Biochemist: The target is SH3 domain-binding glutamic acid-rich-like protein: EMPVKVFFTSVSGSTQIKKNQERVFSILNAKKIPFQPVDISQSSDDKDLMRQGAGDPTALPPQIFNGDVYCGDISAFDNAIEMEQLEDFLKL

The starting minibinder is: SNEDEDLDEIYGKMDVDDLRIMVMVVRNYVAMGYGKTADELVRIAEALIRAAENKIKEYEESDDEDAEEKIEELKEIKKKFEALLEEAKALQ

Co-folded model of the target and the binder:
């Protein structure tokens, strides 16, 4: 089985990034969807993997994957919640 | 390189809201059992406990108006990391 992965940063000066990350983590926890957090502040390789998988060299966390397959960013995540399609978005 | 020194450098920059997020992150590391070894989780939890203790000490020496409230939350956060540390040790 492929785990849901959430690329995040534990070091950010951006209030918006912090809020987005907390929102993703809180919703996944509330829905009891297990996920593997990946901290890009501890590994430039993981930051590169996030950006390569997202297809955007300037992508910012949080970025959501199922295994190595890109699911989307915070905007796509919020849209999936609004459309009641979160499990489809996470490819579960 | 010394991964413990790297963790203390990264986590030492965190304030209360950052450490609150890290409780959710570490809880998922421990629950998933994937992507991190038990030894790595012990090191991470120990570094976060040190970061919380250092931040408590900073607020105890501060004259910030909300220092007591932040100290109280940091003590709760530290207790959560201590429980997660015990869970991580059980995985060893």
């Amino acid at each position: 089985e492929m785990p849901v992965k959430v690329f995040f940063t534990s070091v950010s000066g951006s209030t918006q990034i912090k809020k987005n990350q907390e929102r993703v983590f809180s919703i996944l926890n509330a829905k009891k969807i297990p996920f593997q957090p990946v901290d890009i502040s501890q590994s430039s390789d993981d930051k590169d993997l996030m950006r390569q998988g997202a297809g955007d060299p300037t992508a910012l966390p949080p970025q959501i994957f199922n295994g190595d397959v890109y699911c989307g960013d915070i905007s796509a995540f919020d849209n999936a919640i609004e459309m009641e399609q979160l499990e489809d978005f996470l490819k579960l | 390189s010394n991964e413990d020194e790297d963790l203390d450098e990264i986590y030492g920059k965190m304030d209360v809201d950052d450490l609150r997020i890290m409780v959710m992150v570490v809880r998922n590391y421990v629950a998933m059992g994937y992507g991190k070894t038990a030894d790595e989780l012990v090191r991470i939890a120990e570094a976060l406990i040190r970061a919380a203790e250092n931040k408590i000490k900073e607020y105890e020496e501060s004259d910030d108006e909300d220092a007591e409230e932040k100290i109280e939350e940091l003590k709760e956060i530290k207790k959560k990391f201590e429980a997660l540390l015990e869970e991580a040790k059980a995985l060893q």

Structural biologist: All structures and binding changes here are computed, not measured in the lab.

Biochemist: Is mutating the binder's Ile10 to Leu and Asp17 to Met an upgrade?

Structural biologist: Yes, a large predicted upgrade, making this variant the parent sequence. Leu10 keeps the contact with target Gln42 and adds Val11. Met17 trades a salt bridge to target Lys18 for packing against Lys18 and Lys19, while binder Asp15 picks up a bridge to that same Lys18. Extra packing with charge pairing preserved may explain the gain.

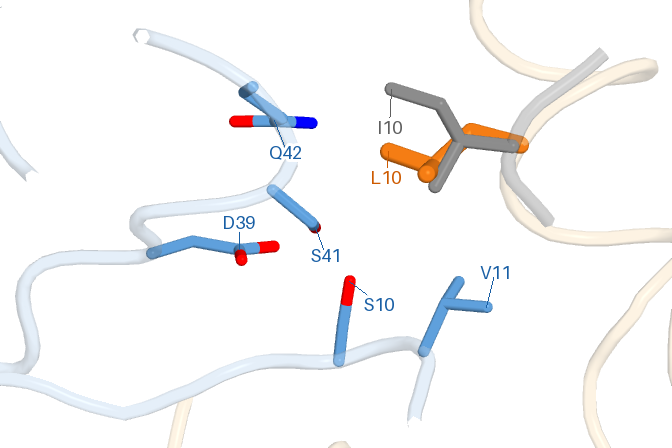
Ile10 to Leu, with the old side chain gray, the new orange, and target residues including Val11 and Gln42 blue. Each close-up shows one of several predicted models, with close polar atoms joined by dashes; the text counts only contacts that most of the models share.

Biochemist: Should Leu10 to Tyr with Asp15 to Ala go into affinity maturation?

Structural biologist: No, predicted binding falls sharply. Tyr10 retains leucine's contacts and hydrogen-bonds to target Ser41, but Ala15 cannot form the salt bridge to target Lys18, a plausible cause.

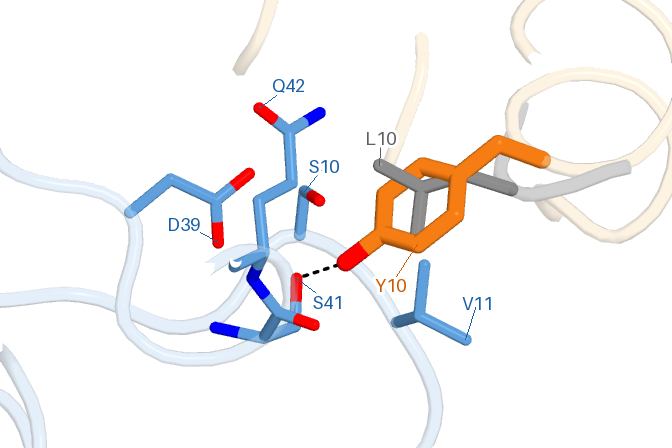
Leu10 to Tyr beside target Val11, Ser41 and Gln42.

Biochemist: Imagine the parent sequence with Lys13 to Ile and Met24 to Gln. How does affinity compare?

Structural biologist: It is predicted to be much lower. In the parent, Lys13 rests against target Val11 and Met24 against target Phe25. The variant cannot be placed reliably, so its contacts offer no explanation.

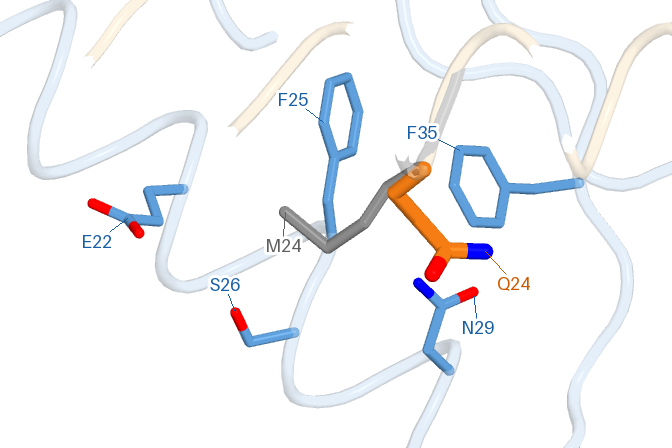
Met24 to Gln, overlaid on the parent's pose near target Glu22 and Phe25.

Biochemist: Do Asn28 to Gln and Tyr29 to Leu compromise recognition?

Structural biologist: No, modelled recognition improves, and both enter the parent sequence. Gln28 keeps the hydrogen bond to target Phe35's backbone, and both residues still lie against target Pro37. Hydrogen bonds to the target's Asn29 and Pro37 backbone disappear, so the contacts don't explain the gain.

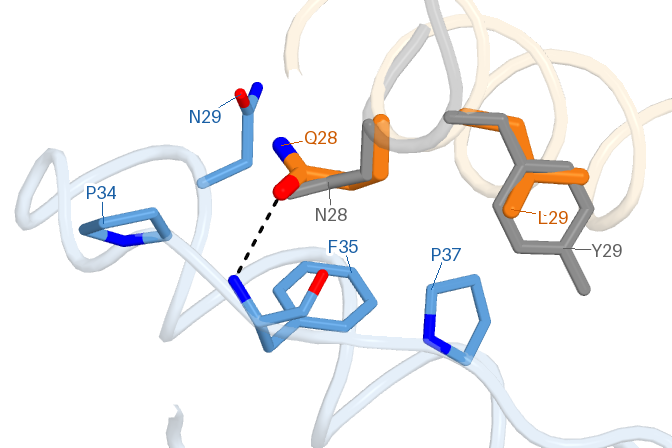
Asn28 to Gln and Tyr29 to Leu beside target Asn29, Phe35 and Pro37.

Biochemist: Would Met14 to Ile with Asp15 to Tyr hurt how the binder sticks?

Structural biologist: Yes, it's predicted to hurt badly. This binder loop gives up Met14's packing against target Ser10 and Val11, and Asp15's bridge to target Lys18. Neither replacement holds a lasting contact, and binder Lys13 also leaves target Val11.

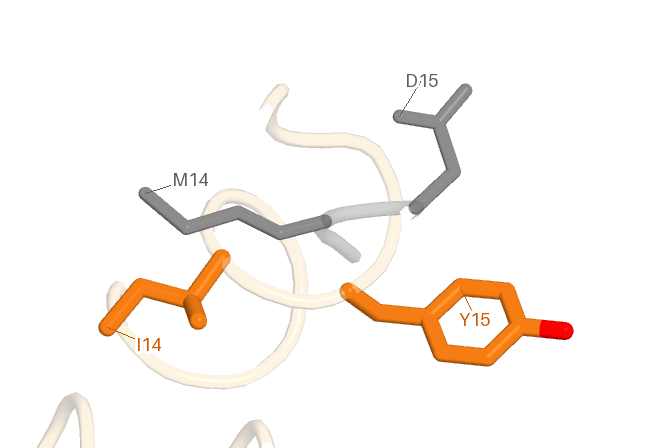
Met14 to Ile and Asp15 to Tyr, with the parent overlaid on the variant's pose.

Biochemist: If Leu10 to Ile and Gln28 to Arg are the only differences, does binding stay the same?

Structural biologist: No, computed binding drops steeply. Ile10 touches the same residues as leucine. Arg28 adds packing against target Pro34 but loses the hydrogen bond to target Phe35's backbone, which may matter more.

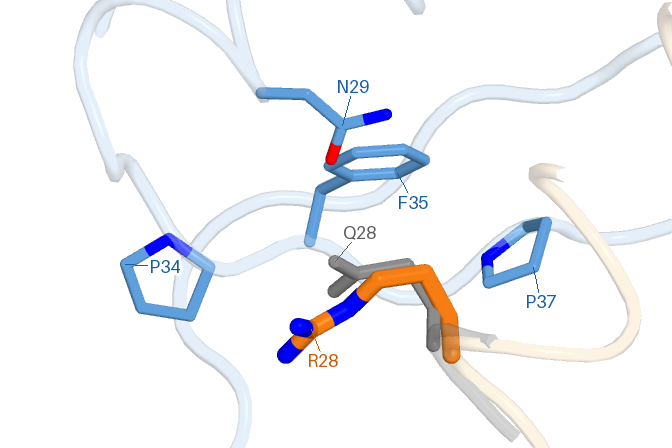
Gln28 to Arg near target Pro34, Phe35 and Pro37.

Biochemist: Is Met17 to Asp with Tyr34 to Ile an upgrade?

Structural biologist: No, a predicted downgrade. Asp17 exchanges packing for a bridge to target Lys18, while binder Asp15 loses its own. Tyr34 covers the target's Pro3, Phe35, Gln36 and Pro37 and hydrogen-bonds to its backbone, whereas the smaller isoleucine only grazes Pro3 and Gln36. Either mutation could be responsible.

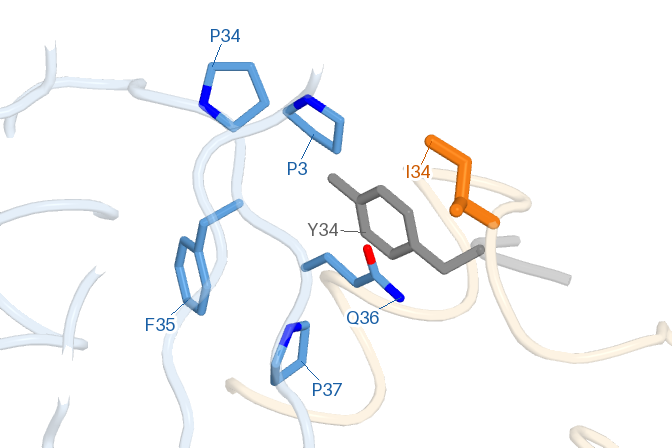
Tyr34 to Ile beside target Pro3, Phe35 and Gln36.

Biochemist: Do Asp15 to Ser and Arg20 to Val belong in affinity maturation?

Structural biologist: No, they are expected to undermine binding severely. Asp15's salt bridge to target Lys18 and Arg20's to target Glu22 both vanish. Short, neutral replacements probably leave this charged stretch of target helix poorly matched.

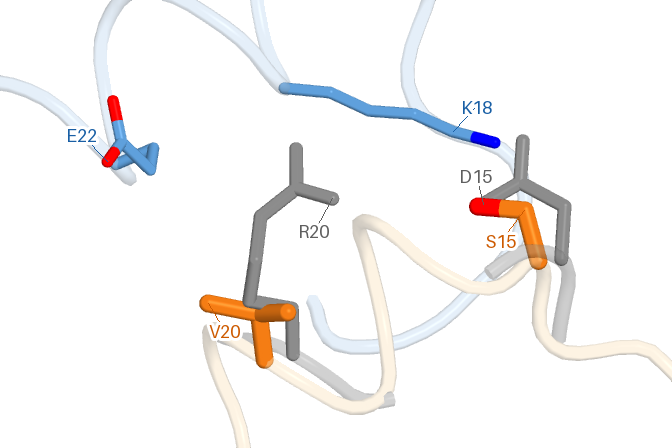
Asp15 to Ser and Arg20 to Val with target Lys18 and Glu22.

Biochemist: Picture the parent sequence with Met24 to Glu and Val25 to Lys. What happens to affinity?

Structural biologist: Predicted affinity is far lower. In the parent, Met24 meets target Glu22, Phe25 and Ser26, and Val25 nestles among target Phe8, Phe25 and Pro37. Burying charge in that hydrophobic patch is probably costly, though the variant has no trustworthy pose.

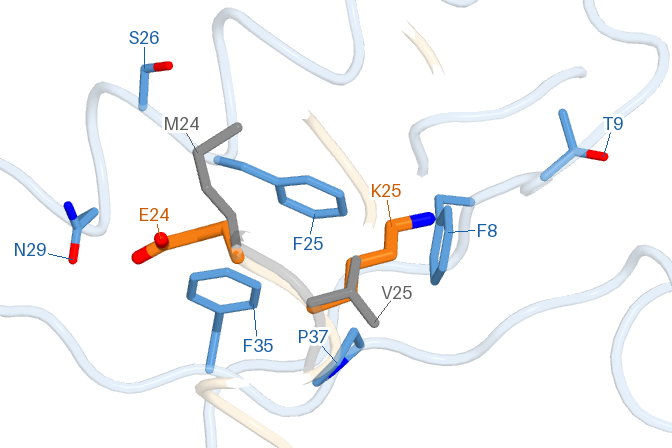
Met24 to Glu and Val25 to Lys, overlaid on the parent's pose near target Phe8, Phe25 and Pro37.

Biochemist: Do Gln28 to Asn and Leu29 to Arg compromise recognition?

Structural biologist: Yes, heavily, in the prediction. Asn28 keeps the backbone hydrogen bond and regains one to target Asn29, but leaves target Pro37, which Arg29 still touches. Binder Tyr34 loses its backbone bond, and binder Leu10 and Lys13 leave target Val11, suggesting a disturbance across the interface.

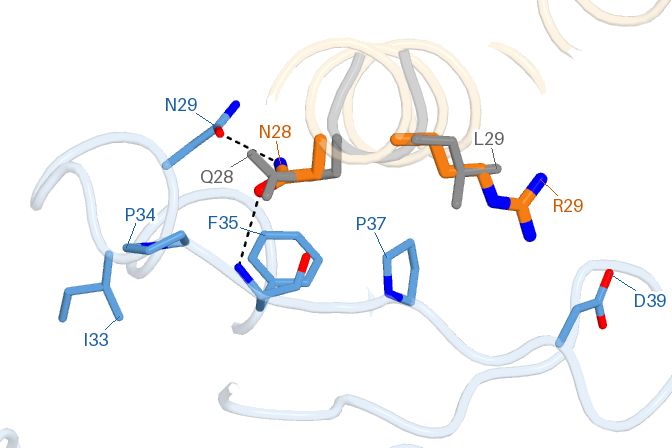
Gln28 to Asn and Leu29 to Arg near target Asn29, Phe35 and Pro37.

Biochemist: Would Met14 to Ala with Met32 to Tyr weaken the binder's grip?

Structural biologist: No, it's predicted to help, and both join the parent sequence. Ala14 only brushes target Ser10 and Val11, but binder Met22 now reaches that serine, and binder Asp15 adds packing against target Lys18. Tyr32 settles against target Pro34, which methionine hardly reaches. Aromatic rings often pack well against proline, which may contribute.

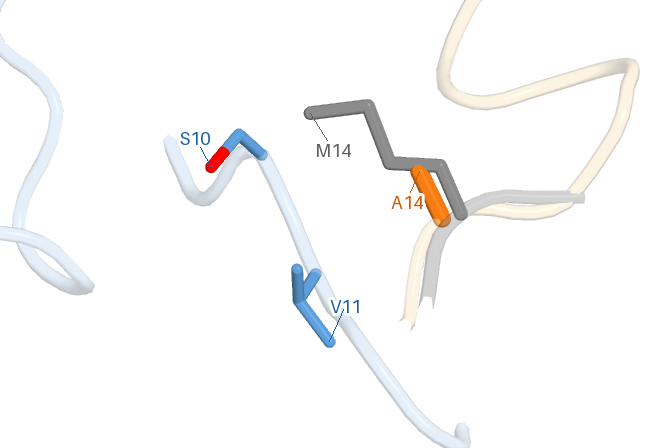
Met14 to Ala beside target Ser10 and Val11.

Biochemist: With only Tyr11 to Ala and Ala14 to Ser, does binding remain the same?

Structural biologist: No, it is predicted to decrease. Tyr11's hydrogen bond to target Gln42 goes, and neither new residue keeps a stable contact. Binder Leu10 and Lys13 lose their packing too, so the first helix seems to loosen from the target.

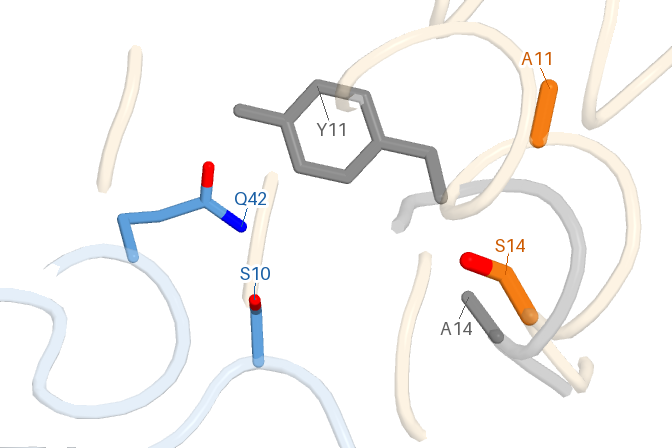
Tyr11 to Ala and Ala14 to Ser with target Ser10 and Gln42.

Biochemist: Is Met24 to Glu with Leu29 to Trp an upgrade?

Structural biologist: No, a predicted sideways move, so the parent sequence stays. Glu24 merely skims target Phe25 and Asn29, while Trp29 keeps the packing against target Pro37 and hydrogen-bonds to its backbone. The effects may cancel. Tolerance of Glu24 here hints that Val25 to Lys is the bigger problem in the earlier pairing.

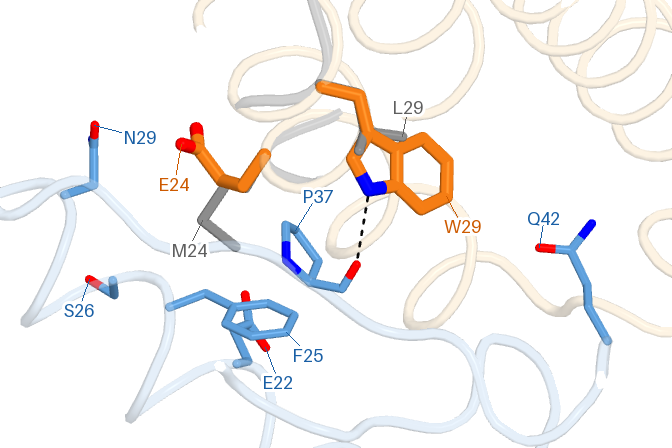
Met24 to Glu and Leu29 to Trp near target Phe25, Asn29 and Pro37.

Biochemist: Should Leu10 to Val with Ile21 to Ala go into affinity maturation?

Structural biologist: It's optional: predicted binding is about level, and the parent sequence stands. Val10 keeps target Val11 but loses Gln42, and Ala21 keeps target Phe25 but loses Lys18 and Glu22. Binder Tyr11 gains contact with target Ser10, perhaps compensating.

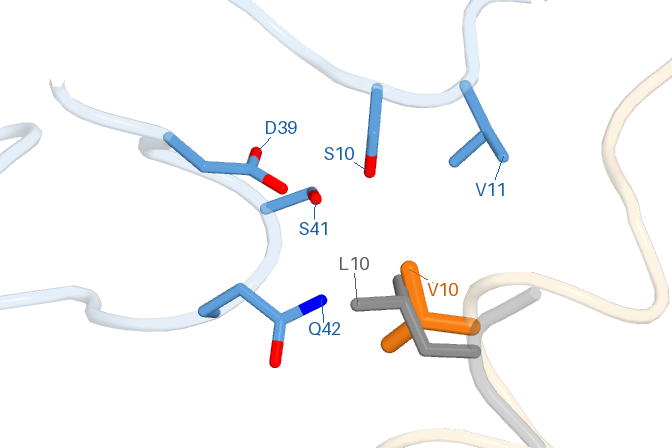
Leu10 to Val beside target Ser10, Val11 and Gln42.

Biochemist: Imagine a variant with Asp15 to Tyr and Tyr32 to Phe. How does its affinity compare?

Structural biologist: Computed affinity is much lower. Phe32 still meets target Pro34, but Tyr15 abandons target Lys18. The binder shifts, with its Met17 and Asp18 engaging target Ser10 and its Leu10 and Lys13 losing contact. The missing salt bridge is the likelier cause.

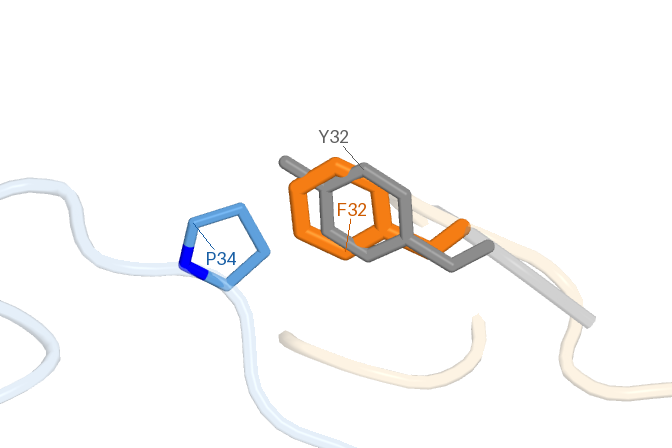
Tyr32 to Phe beside target Pro34.

Biochemist: Do Met24 to Ser and Tyr34 to Thr compromise recognition?

Structural biologist: Yes, modelled recognition declines. Ser24 loses target Glu22 and scarcely reaches Phe25. Thr34 touches target Met2 and Gln36 but lacks tyrosine's broad packing and backbone hydrogen bond. Both may be too short to cover these surfaces.

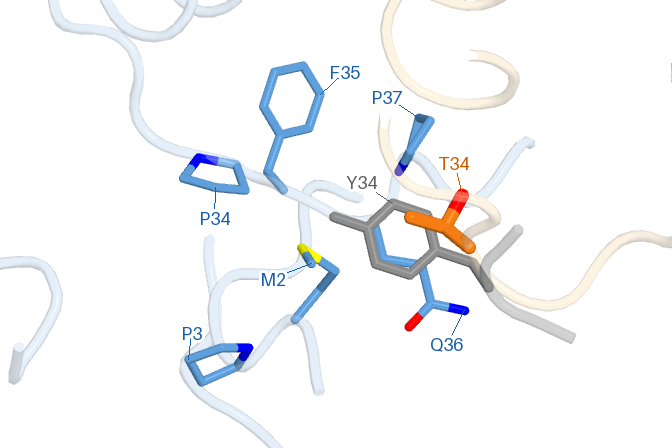
Tyr34 to Thr near target Met2, Phe35 and Gln36.

Biochemist: Which sequence ranks best overall?

Structural biologist: The one carrying Ile10 to Leu, Met14 to Ala, Asp17 to Met, Asn28 to Gln, Tyr29 to Leu and Met32 to Tyr. It has a confidently modelled interface and is predicted to bind far better than the start: SNEDEDLDELYGKADVMDLRIMVMVVRQLVAYGYGKTADELVRIAEALIRAAENKIKEYEESDDEDAEEKIEELKEIKKKFEALLEEAKALQ

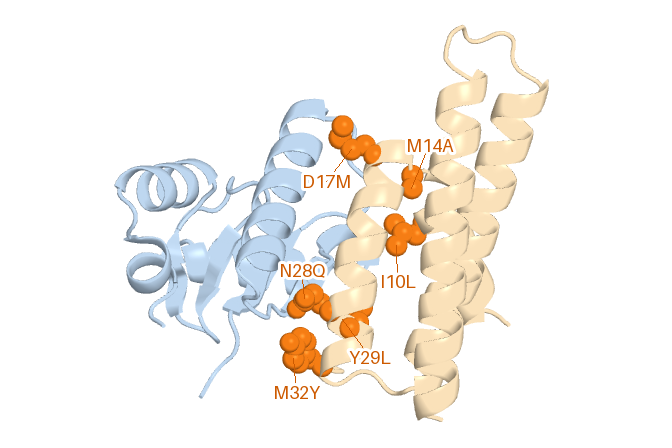
The whole complex, with the target pale blue, the binder pale orange and mutated side chains as orange spheres.

Biochemist: What does this target want from a binder?

Structural biologist: The predictions favor a hydrophobic helix face, with binder Met22, Met24, Val25 and Leu29 covering target Phe8, Phe25 and Pro37. Alongside, binder Asp15 and Asp18 pair with target Lys18, binder Met17 packs against that lysine, and binder Arg20 pairs with target Glu22. At one end, binder Gln28 and Tyr34 hydrogen-bond to target Phe35's backbone, and binder Tyr32 covers target Pro34. At the other, binder Leu10 and Tyr11 hold the patch around target Val11 and Gln42.

Because the mutations come in pairs, individual roles remain inferences. Smaller side chains seem tolerated at binder positions 10, 14 and 21. The predictions argue against replacing the binder's Asp15, shrinking its Tyr11 or Tyr34, or putting positive charge at its positions 25, 28 or 29.